Modeller: The target is a DUF866 domain-containing protein from Panheteroptera.
Target sequence: MVKIALNLTAEVENIVELYTSPEYEWNLKLRCTSCNEADDKWHAINPDEEVQGKGGPGSFNFQMKCKFCSNVSTIDIVKDSIRHITAKENGMIENQTIAVFDCRGVEPVAFDPQSDWIAKSEGGYTFESVDFGDDENGDAWFGYDDLAKVSVSVADLKGSFERV
Starting binder, a 90-residue minibinder: QYSPEKKRELFRIFLKKLIKKYGLNAKRIRIFFEKAKKGDEITISDVVTELAKAAKEAGLSKEKTRELAREFSYLYNKYKPYIDEYLKEQ

The predicted pose of the binder on its target:
């Protein structure tokens, strides 16, 4: 069982805070740690979903069977690890942990931001439905803060994984 | 100050200039406004987001897309009293 942090970097303009909505699902590509084969699918992991283990008392947010070696693996999102991330004065989000995943038999290898993000502008406006793209690996969003009368953006949003 | 027809003309002119300057797909922008016209109110943030999507489709860098968004925002604020009626009718 291994805890893996998702760390984010981004360039922002006139945005001070970025975080997920309560309904956000974490889209990950996964690699089996038993046979070292990577799944080519994106898996959506819901922090509020419970999947019961076979005959066991435990529950998990996500469970899969490796299509290469048949090993059963699980992911549980450490719910109190989910953070709002903040921009520095230089307009950067610099390697901040947004969530921690408790992984057994699998590890994440890629992250896709998707939609259902919330951003707060420097001018005090809250964007309730930020969408980073229509396609795989969308990494940018642009908007307009009608309070401060300026454009806003989050760009080059990238995730990396770190064992903790 | 300006008639509703003149306000629509001004907004159309400055959008056309931005589309040309940044090499954007005019069809994408027209489709967005036609969809909005059929029942949804759009915000200026929605327009900026759509311009940014068109910029990505056109191969602009993130920095060029920021320049486009800043320029649109500046022009919108400068001409806002004249163009608000235009967005309601698109």
């Amino acid at each position: 069982m291994v805890k893996i942090a998702l760390n984010l970097t981004a360039e922002v303009e006139n945005i001070v805070e970025l975080y997920t909505s309560p309904e956000y699902e974490w889209n990950l590509k996964l690699r089996c740690t038993s046979c070292n084969e990577a799944d080519d699918k994106w898996h959506a992991i819901n922090p509020d979903e419970e999947v019961q283990g076979k005959g066991g008392p435990g529950s998990f947010n996500f469970q899969m069977k490796c299509k290469f070696c048949s090993n059963v693996s699980t992911i549980d999102i450490v719910k109190d690890s989910i953070r709002h991330i903040t921009a520095k004065e230089n307009g950067m989000i610099e390697n901040q942990t947004i969530a921690v995943f408790d992984c057994r038999g699998v590890e994440p290898v890629a992250f896709d931001p998707q939609s259902d993000w919330i951003a707060k502008s420097e001018g005090g406006y809250t964007f309730e439905s930020v969408d980073f793209g229509d396609d795989e690996n969308g990494d940018a969003w642009f908007g307009y803060d009608d309070l401060a009368k300026v454009s806003v953006s989050v760009a080059d949003l990238k995730g990396s994984f770190e064992r903790v | 100050q300006y008639s509703p027809e003149k306000k629509r003309e001004l907004f159309r002119i400055f959008l056309k200039k931005l589309i040309k300057k940044y090499g954007l797909n005019a069809k994408r922008i027209r489709i967005f406004f036609e969809k909005a016209k059929k029942g949804d109110e759009i915000t200026i943030s929605d327009v900026v987001t759509e311009l940014a999507k068109a910029a990505k489709e056109a191969g602009l860098s993130k920095e060029k897309t920021r320049e486009l968004a800043r320029e649109f925002s500046y022009l919108y604020n400068k001409y806002k009293p004249y163009i608000d009626e235009y967005l309601k009718e698109q």
No one has measured binding here; the structures and the effects of mutations are both computed by a structure prediction model.

Researcher: Start with A52L and K56I, both on the binder's helix 3. What happens?

Modeller: This variant is predicted to be strongly deleterious, so the starting design remains the parent. In the parent, A52 packs against the target's F142, and K56 forms a salt bridge with D135 in a target loop. With both mutations, the model no longer settles on a reliable placement. One likely factor is charge: isoleucine cannot pair with D135 as lysine does. The larger L52 may also matter, and the pair doesn't separate them.

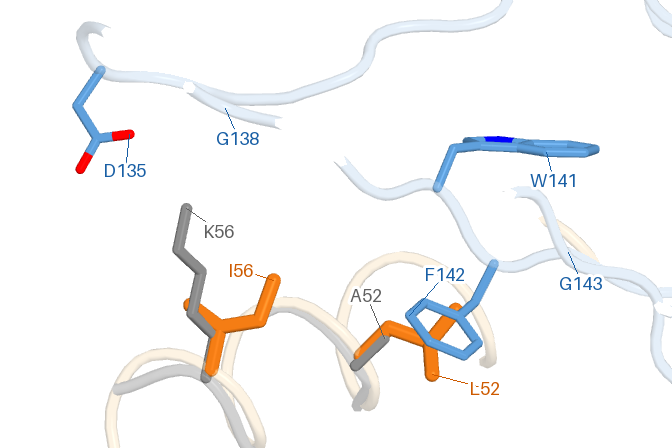
A52L and K56I laid onto the earlier design's pose, with old side chains gray, new ones orange and target residues D135, G138, W141, F142 and G143 blue. In every panel, a dashed line is a polar contact in that particular model; the text follows the consensus of the predictions, so the two can differ.

Researcher: Next, K27E on helix 2, I42V in a loop and I44V on helix 3.

Modeller: Together they are predicted to be neutral, and the parent is unchanged. Only position 44 meets the target: I44 packs on the target's Y144, and V44 does the same. Both side chains are nonpolar, which probably explains why the contact survives the trim. Residues 27 and 42 have no steady target contact before or after.

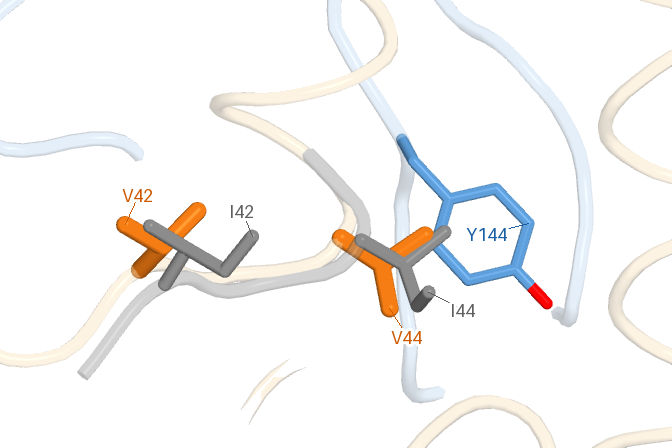
I44V and I42V, with the target's Y144.

Researcher: What if I44V is instead paired with D84N on helix 5?

Modeller: That variant ranks better than the parent and becomes the new parent. V44 again packs on the target's Y144, while residue 84 touches nothing on the target in either version. Elsewhere, K62 now also packs on the target's A140, and K80 no longer sits close to K149, a target residue of like charge. Easing that repulsion may help, but the contacts don't show which mutation brings the gain.

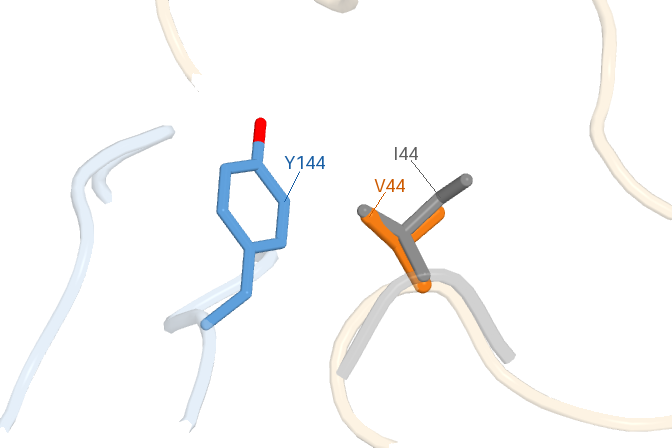
I44V beside the target's Y144.

Researcher: Now S45G and K56Y on helix 3, with K62D on helix 4.

Modeller: A large predicted loss; the parent stays. The side chain of S45 hydrogen-bonds to the backbone of the target's Y144, K56 only grazes D135, and K62 forms a salt bridge with the target's D156 while packing on A140 and A155. The variant has no dependable placement. K62D probably hurts by putting a negative charge where the target is already acidic, though S45G also removes a hydrogen-bonding side chain.

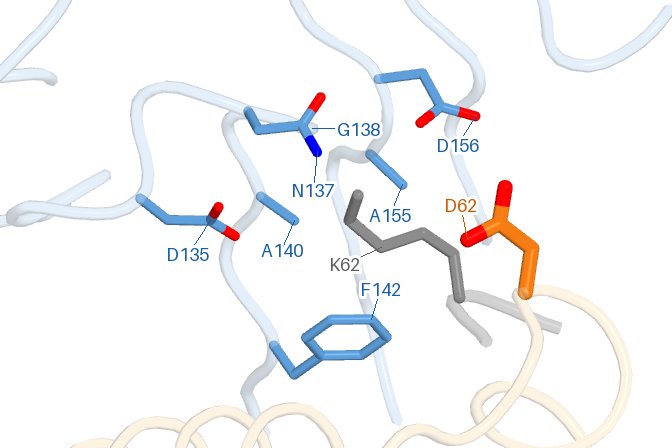
K62D laid onto the earlier design's pose, near target residues D135, N137, G138, A140, F142, A155 and D156.

Researcher: And three on helix 4: R66A, S73A and N77V?

Modeller: This variant is expected to be a far weaker binder, and it is not carried forward. In the parent, R66 forms a salt bridge with the target's E11, S73 packs on Y144, and N77 hydrogen-bonds to Y144 and to the backbone of K149. The model finds no trustworthy arrangement once all three change. The new side chains can neither pair with E11 nor make N77's hydrogen bonds, a plausible reason for the loss, but no single mutation can be blamed.

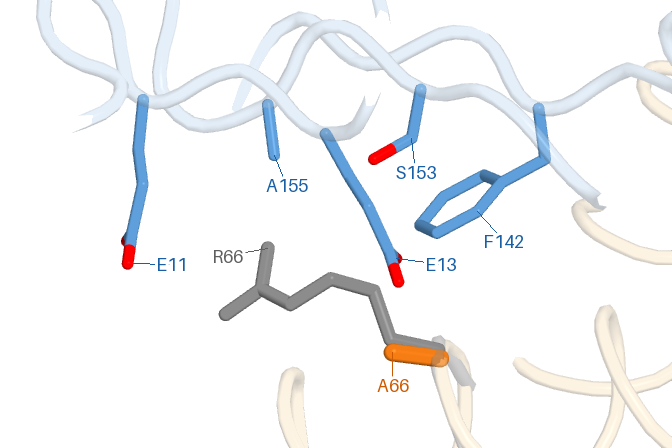
R66A laid onto the earlier design's pose, with target residues E11, E13, F142, S153 and A155.

Researcher: Back to helix 3, with V48A, A52I and K56F.

Modeller: It ranks far worse, so the parent holds. V48 packs on the target's F142, G143 and Y144, and A52 packs on F142. In the variant the binder sits differently: A48 only brushes S151, I52 packs on Y144 and S151, and F56 packs on Y144 and K149. The greasy new side chains do find contacts, but not the parent's. The changed sizes at 48 and 52 may no longer suit the original fit around F142.

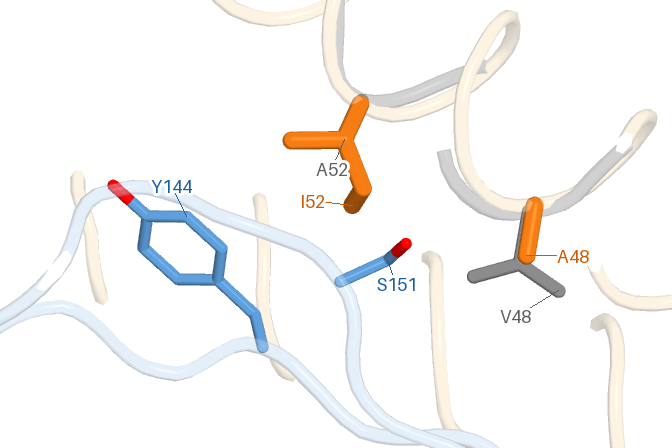
V48A and A52I in the new pose, with the old binder laid onto it and target residues Y144 and S151 shown.

Researcher: Try larger side chains at both places: V48L and A52Y, plus K56T.

Modeller: The combination is predicted to be strongly deleterious. The parent's V48 and A52 both lie against the target's F142, but the model cannot place the variant with any assurance. Crowding is a reasonable suspicion, since leucine and tyrosine are bulkier than what they replace. K56T also removes a positive charge near the target's D135, so the cause isn't isolated. The parent is kept.

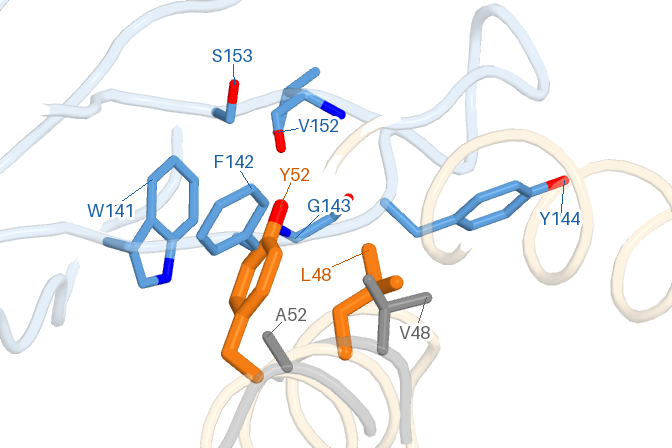
V48L and A52Y laid onto the earlier design's pose, with target residues W141, F142, G143, Y144, V152 and S153.

Researcher: What about S45G and K56L on helix 3, with R70Q on helix 4?

Modeller: It is predicted to bind far worse, and the parent remains. S45 loses its packing and its hydrogen bond to the backbone of the target's Y144; G45 only skims that residue. L56 lightly touches A140 and F142. R70's salt bridge with the target's E13 becomes a hydrogen bond from Q70, which is uncharged. V48 also loses its packing on F142, and K80 comes close to the like-charged K149. Weaker polar anchoring is a fair inference, shared between S45G and R70Q.

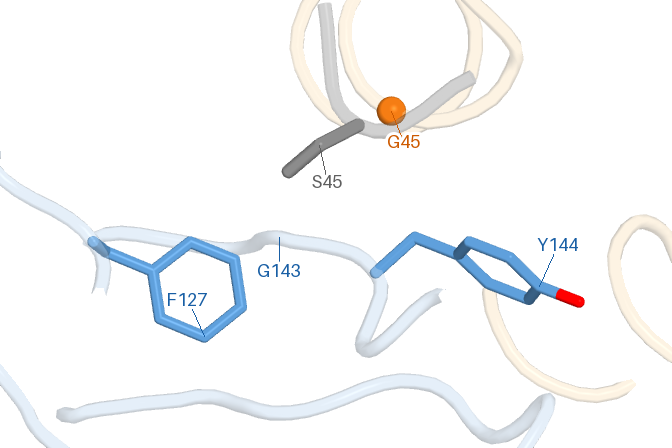
S45G near the target's F127, G143 and Y144.

Researcher: Consider aromatics: T49W and A52W on helix 3, N77Y on helix 4.

Modeller: A large loss is predicted, and nothing carries over. The side chain of T49 hydrogen-bonds to the backbone of the target's F142, A52 packs on that same residue, and N77 hydrogen-bonds to Y144 and to the backbone of K149. No convincing placement emerges for the variant. All three replacements are much bulkier, so they may simply not fit in this close-packed region.

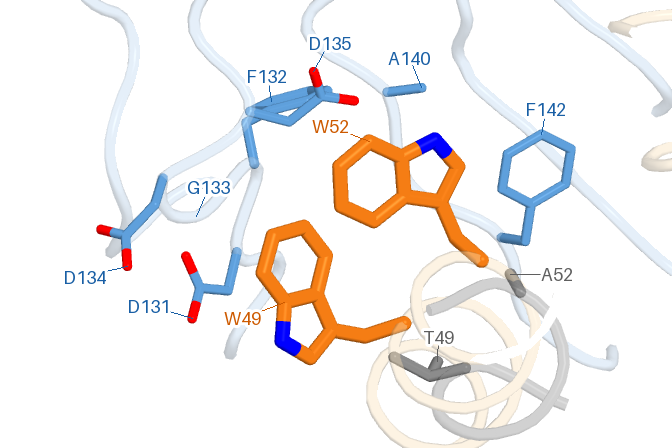
T49W and A52W laid onto the earlier design's pose, with target residues D131, F132, G133, D134, D135, A140 and F142.

Researcher: Then V44I and S45K on helix 3, with A69N on helix 4.

Modeller: This one ranks far below the parent, which stays in place. V44 packs on the target's Y144, S45 packs on G143 and Y144 and hydrogen-bonds to the backbone of Y144, and A69 barely reaches S151. The variant's placement is uncertain. Isoleucine was already present at 44 in the starting design, so V44I alone is an unlikely culprit. The long, charged K45 is a likelier one, but A69N cannot be ruled out.

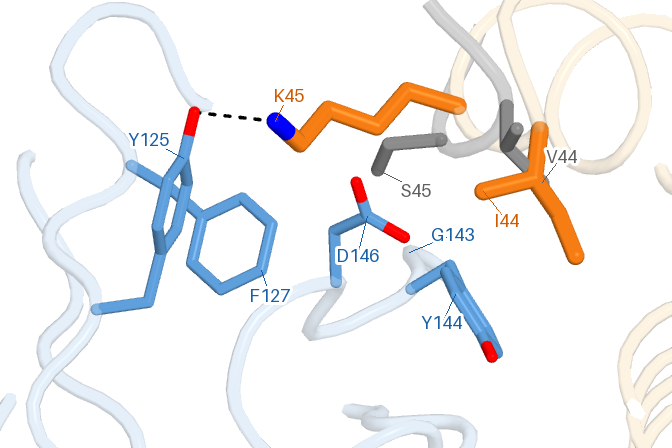
S45K and V44I, with target residues Y125, F127, G143, Y144 and D146.

Researcher: And V44F on helix 3, with R66F and S73V on helix 4?

Modeller: The variant is expected to be a much weaker binder; the parent is unchanged. Its predicted pose moves, and none of the three new side chains keeps a steady target contact. In the parent, V44 and S73 pack on the target's Y144, and R66 pairs with E11. Phenylalanine carries no charge to pair with E11, which may contribute, though the bulk added at 44 and 73 could do so too.

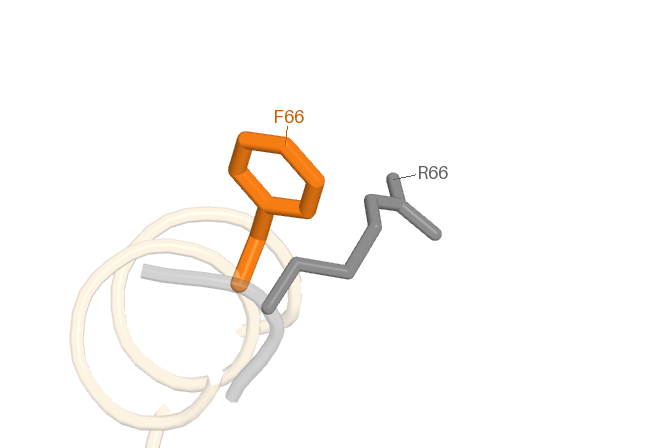
R66F in the new pose, with the old binder laid onto it and no target residue close enough to draw.

Researcher: Milder swaps, perhaps: V44L, S45N and R70H?

Modeller: Even so, the predicted loss is large, and the parent survives. Many contacts persist: L44 packs on the target's Y144, and the side chain of N45 still hydrogen-bonds to the backbone of Y144, though it now packs on F127 rather than on G143 and Y144. H70 hydrogen-bonds to E13 where R70 made a salt bridge. K80 also nears the like-charged K149. Losing the salt bridge may weaken the interface, but these contacts don't fully explain so large a drop.

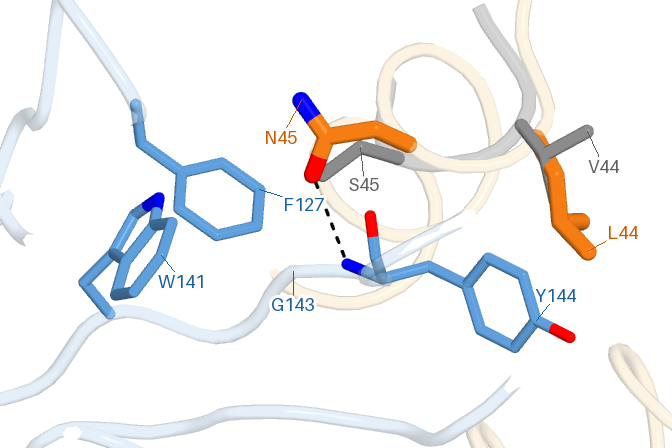
S45N and V44L, with target residues F127, W141, G143 and Y144.

Researcher: K56R keeps the charge. How does it do alongside N77S?

Modeller: The pair ranks far worse, leaving the parent as it was. R56 only grazes the target's N137, D139 and A140, much as K56 only grazes D135. At 77 the change is clearer: asparagine's hydrogen bonds to Y144 and to the backbone of K149 disappear, and S77 barely touches either. Serine's shorter side chain may not reach. Y76 gains packing on Y144, but S45 loses its packing on G143, and K80 sits near K149 again.

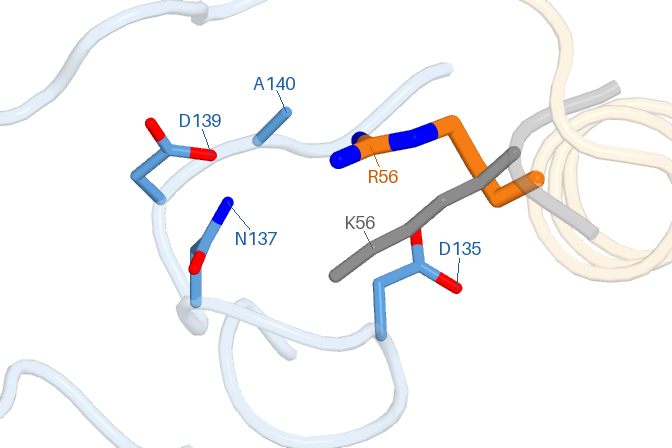
K56R, with target residues D135, N137, D139 and A140.

Researcher: Now V44T on helix 3, with K62A and R70A on helix 4.

Modeller: Strongly deleterious, by prediction, so the parent is retained. V44 packs on the target's Y144, K62 forms a salt bridge with D156, and R70 forms one with E13. The variant gives no settled placement. Two positive charges facing acidic target residues are gone, a likely cause of the loss, although V44T may add to it.

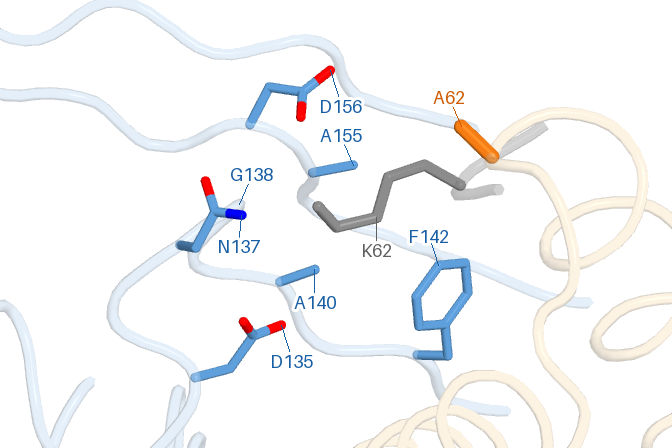
K62A laid onto the earlier design's pose, near target residues D135, N137, G138, A140, F142, A155 and D156.

Researcher: K27E and I42V return, this time with L87I on helix 5.

Modeller: This variant ranks better and becomes the parent. None of the three positions has a steady target contact before or after, so the interface doesn't explain the gain. The effect may lie within the binder itself, but nothing here shows how, or which mutation matters.

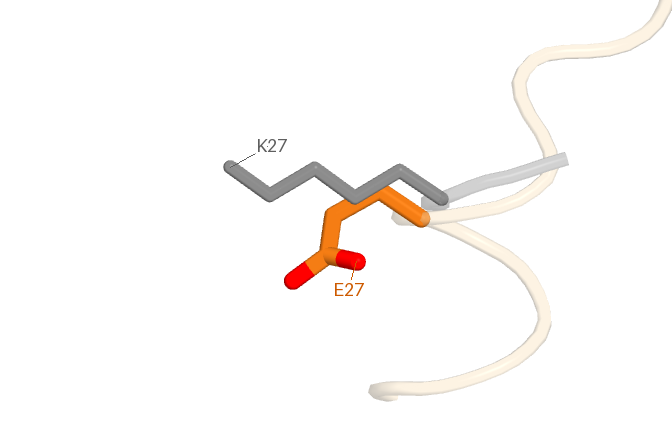
K27E, with no target residue close enough to draw.

Researcher: Two more away from the target: L15A on helix 1 and Y82N in a loop.

Modeller: They are predicted to be deleterious, and the parent stays. Neither position touches the target, yet the interface shifts: V48 loses its packing on the target's Y144, K53 gains a salt bridge with D131, and K80 comes near K149. Both mutations remove nonpolar bulk, which may loosen the binder's own packing.

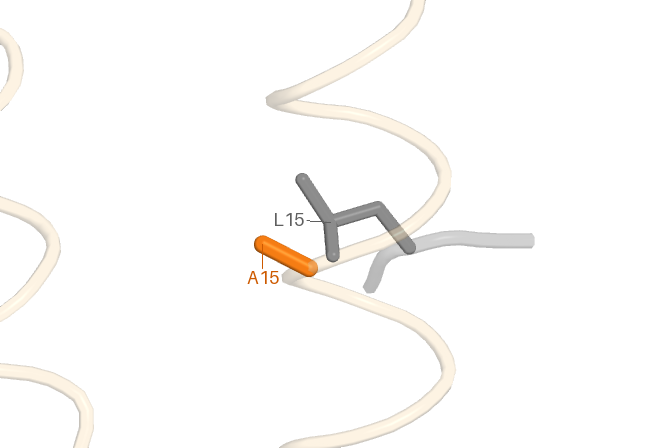
L15A in the new pose, with the old binder laid onto it and no target residue close enough to draw.

Researcher: What of K7R on helix 1, I31R on helix 2 and K62H on helix 4?

Modeller: A predicted gain, and this variant is the new parent. K62 has salt bridges with the target's D139 and D156 and packs on A155. H62 keeps the packing and hydrogen-bonds to D139. Histidine can still offer a polar contact to an acidic residue, so the swap is plausibly tolerated here. Residues 7 and 31 have no steady target contact, and the gain can't be assigned to any one of the three.

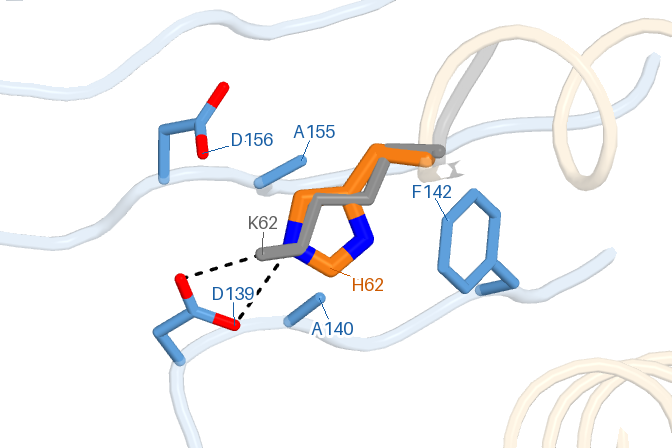
K62H, with target residues D139, A140, F142, A155 and D156.

Researcher: Finally, V48N on helix 3 with H62S on helix 4.

Modeller: It is predicted to bind far worse, and the parent stands. V48's packing on the target's F142, G143 and Y144 vanishes, as do H62's hydrogen bond to D139 and packing on A155. The binder adopts a different pose in which neither new side chain holds a steady contact. Polar asparagine probably suits the nonpolar setting of V48 poorly, but H62S may share the blame.

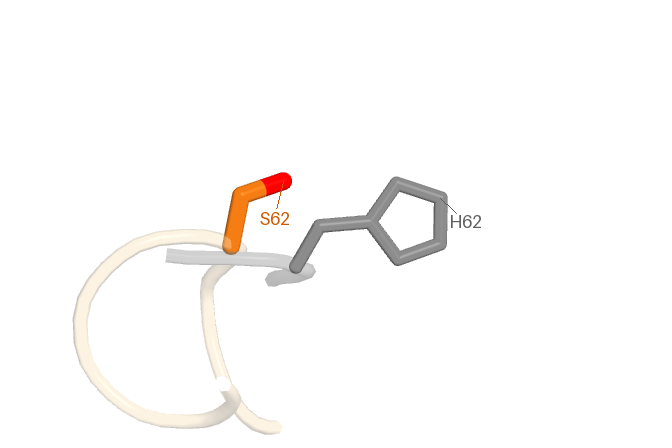
H62S in the new pose, with the old binder laid onto it and no target residue close enough to draw.

Researcher: So which design is best overall?

Modeller: The parent from the K7R, I31R and K62H variant. It also carries I44V, D84N, K27E, I42V and L87I, and it ranks far better than the starting design.
Final binder: QYSPEKRRELFRIFLKKLIKKYGLNAERIRRFFEKAKKGDEVTVSDVVTELAKAAKEAGLSHEKTRELAREFSYLYNKYKPYINEYIKEQ

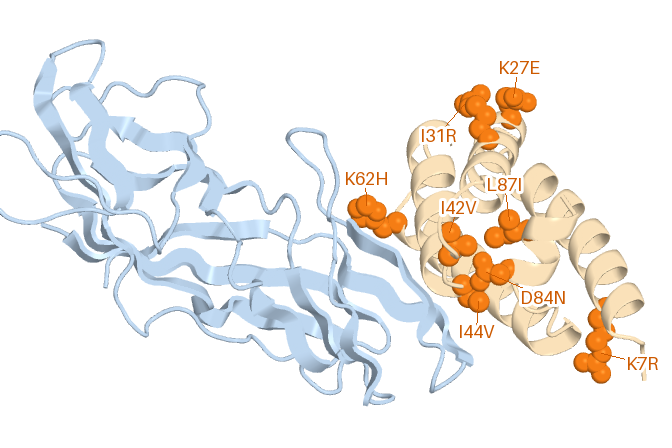
The whole final complex, with the target pale blue, the binder pale orange and the side chains that differ from the start as orange spheres.

Researcher: What does this target seem to want from a binder?

Modeller: The predictions favor a compact nonpolar patch on helix 3, framed by polar and charged side chains. V44 packs on the target's Y144, where isoleucine also serves. V48 and A52 meet F142, and every replacement tried there, smaller or larger at 48 and always larger at 52, comes with a large loss. Small, polar S45 and T49 should keep their hydrogen bonds to the target's backbone.

On helix 4, the predictions favor positive charge at R66 and R70, facing the target's E11 and E13, and asparagine at 77, facing Y144 and K149. S73 is best left small and polar. Position 62 accepts lysine or histidine near acidic D139; aspartate, alanine and serine all appear in variants that fare far worse. At 56, lysine facing D135 is the safest choice, though its contact is sometimes faint.

Avoid bulk against F142, lost charge opposite the acidic residues, and positive charge crowding K149. These lessons stay tentative, because every variant combines mutations. Positions away from the interface matter too: some of the predicted gains include changes there that the contacts cannot explain.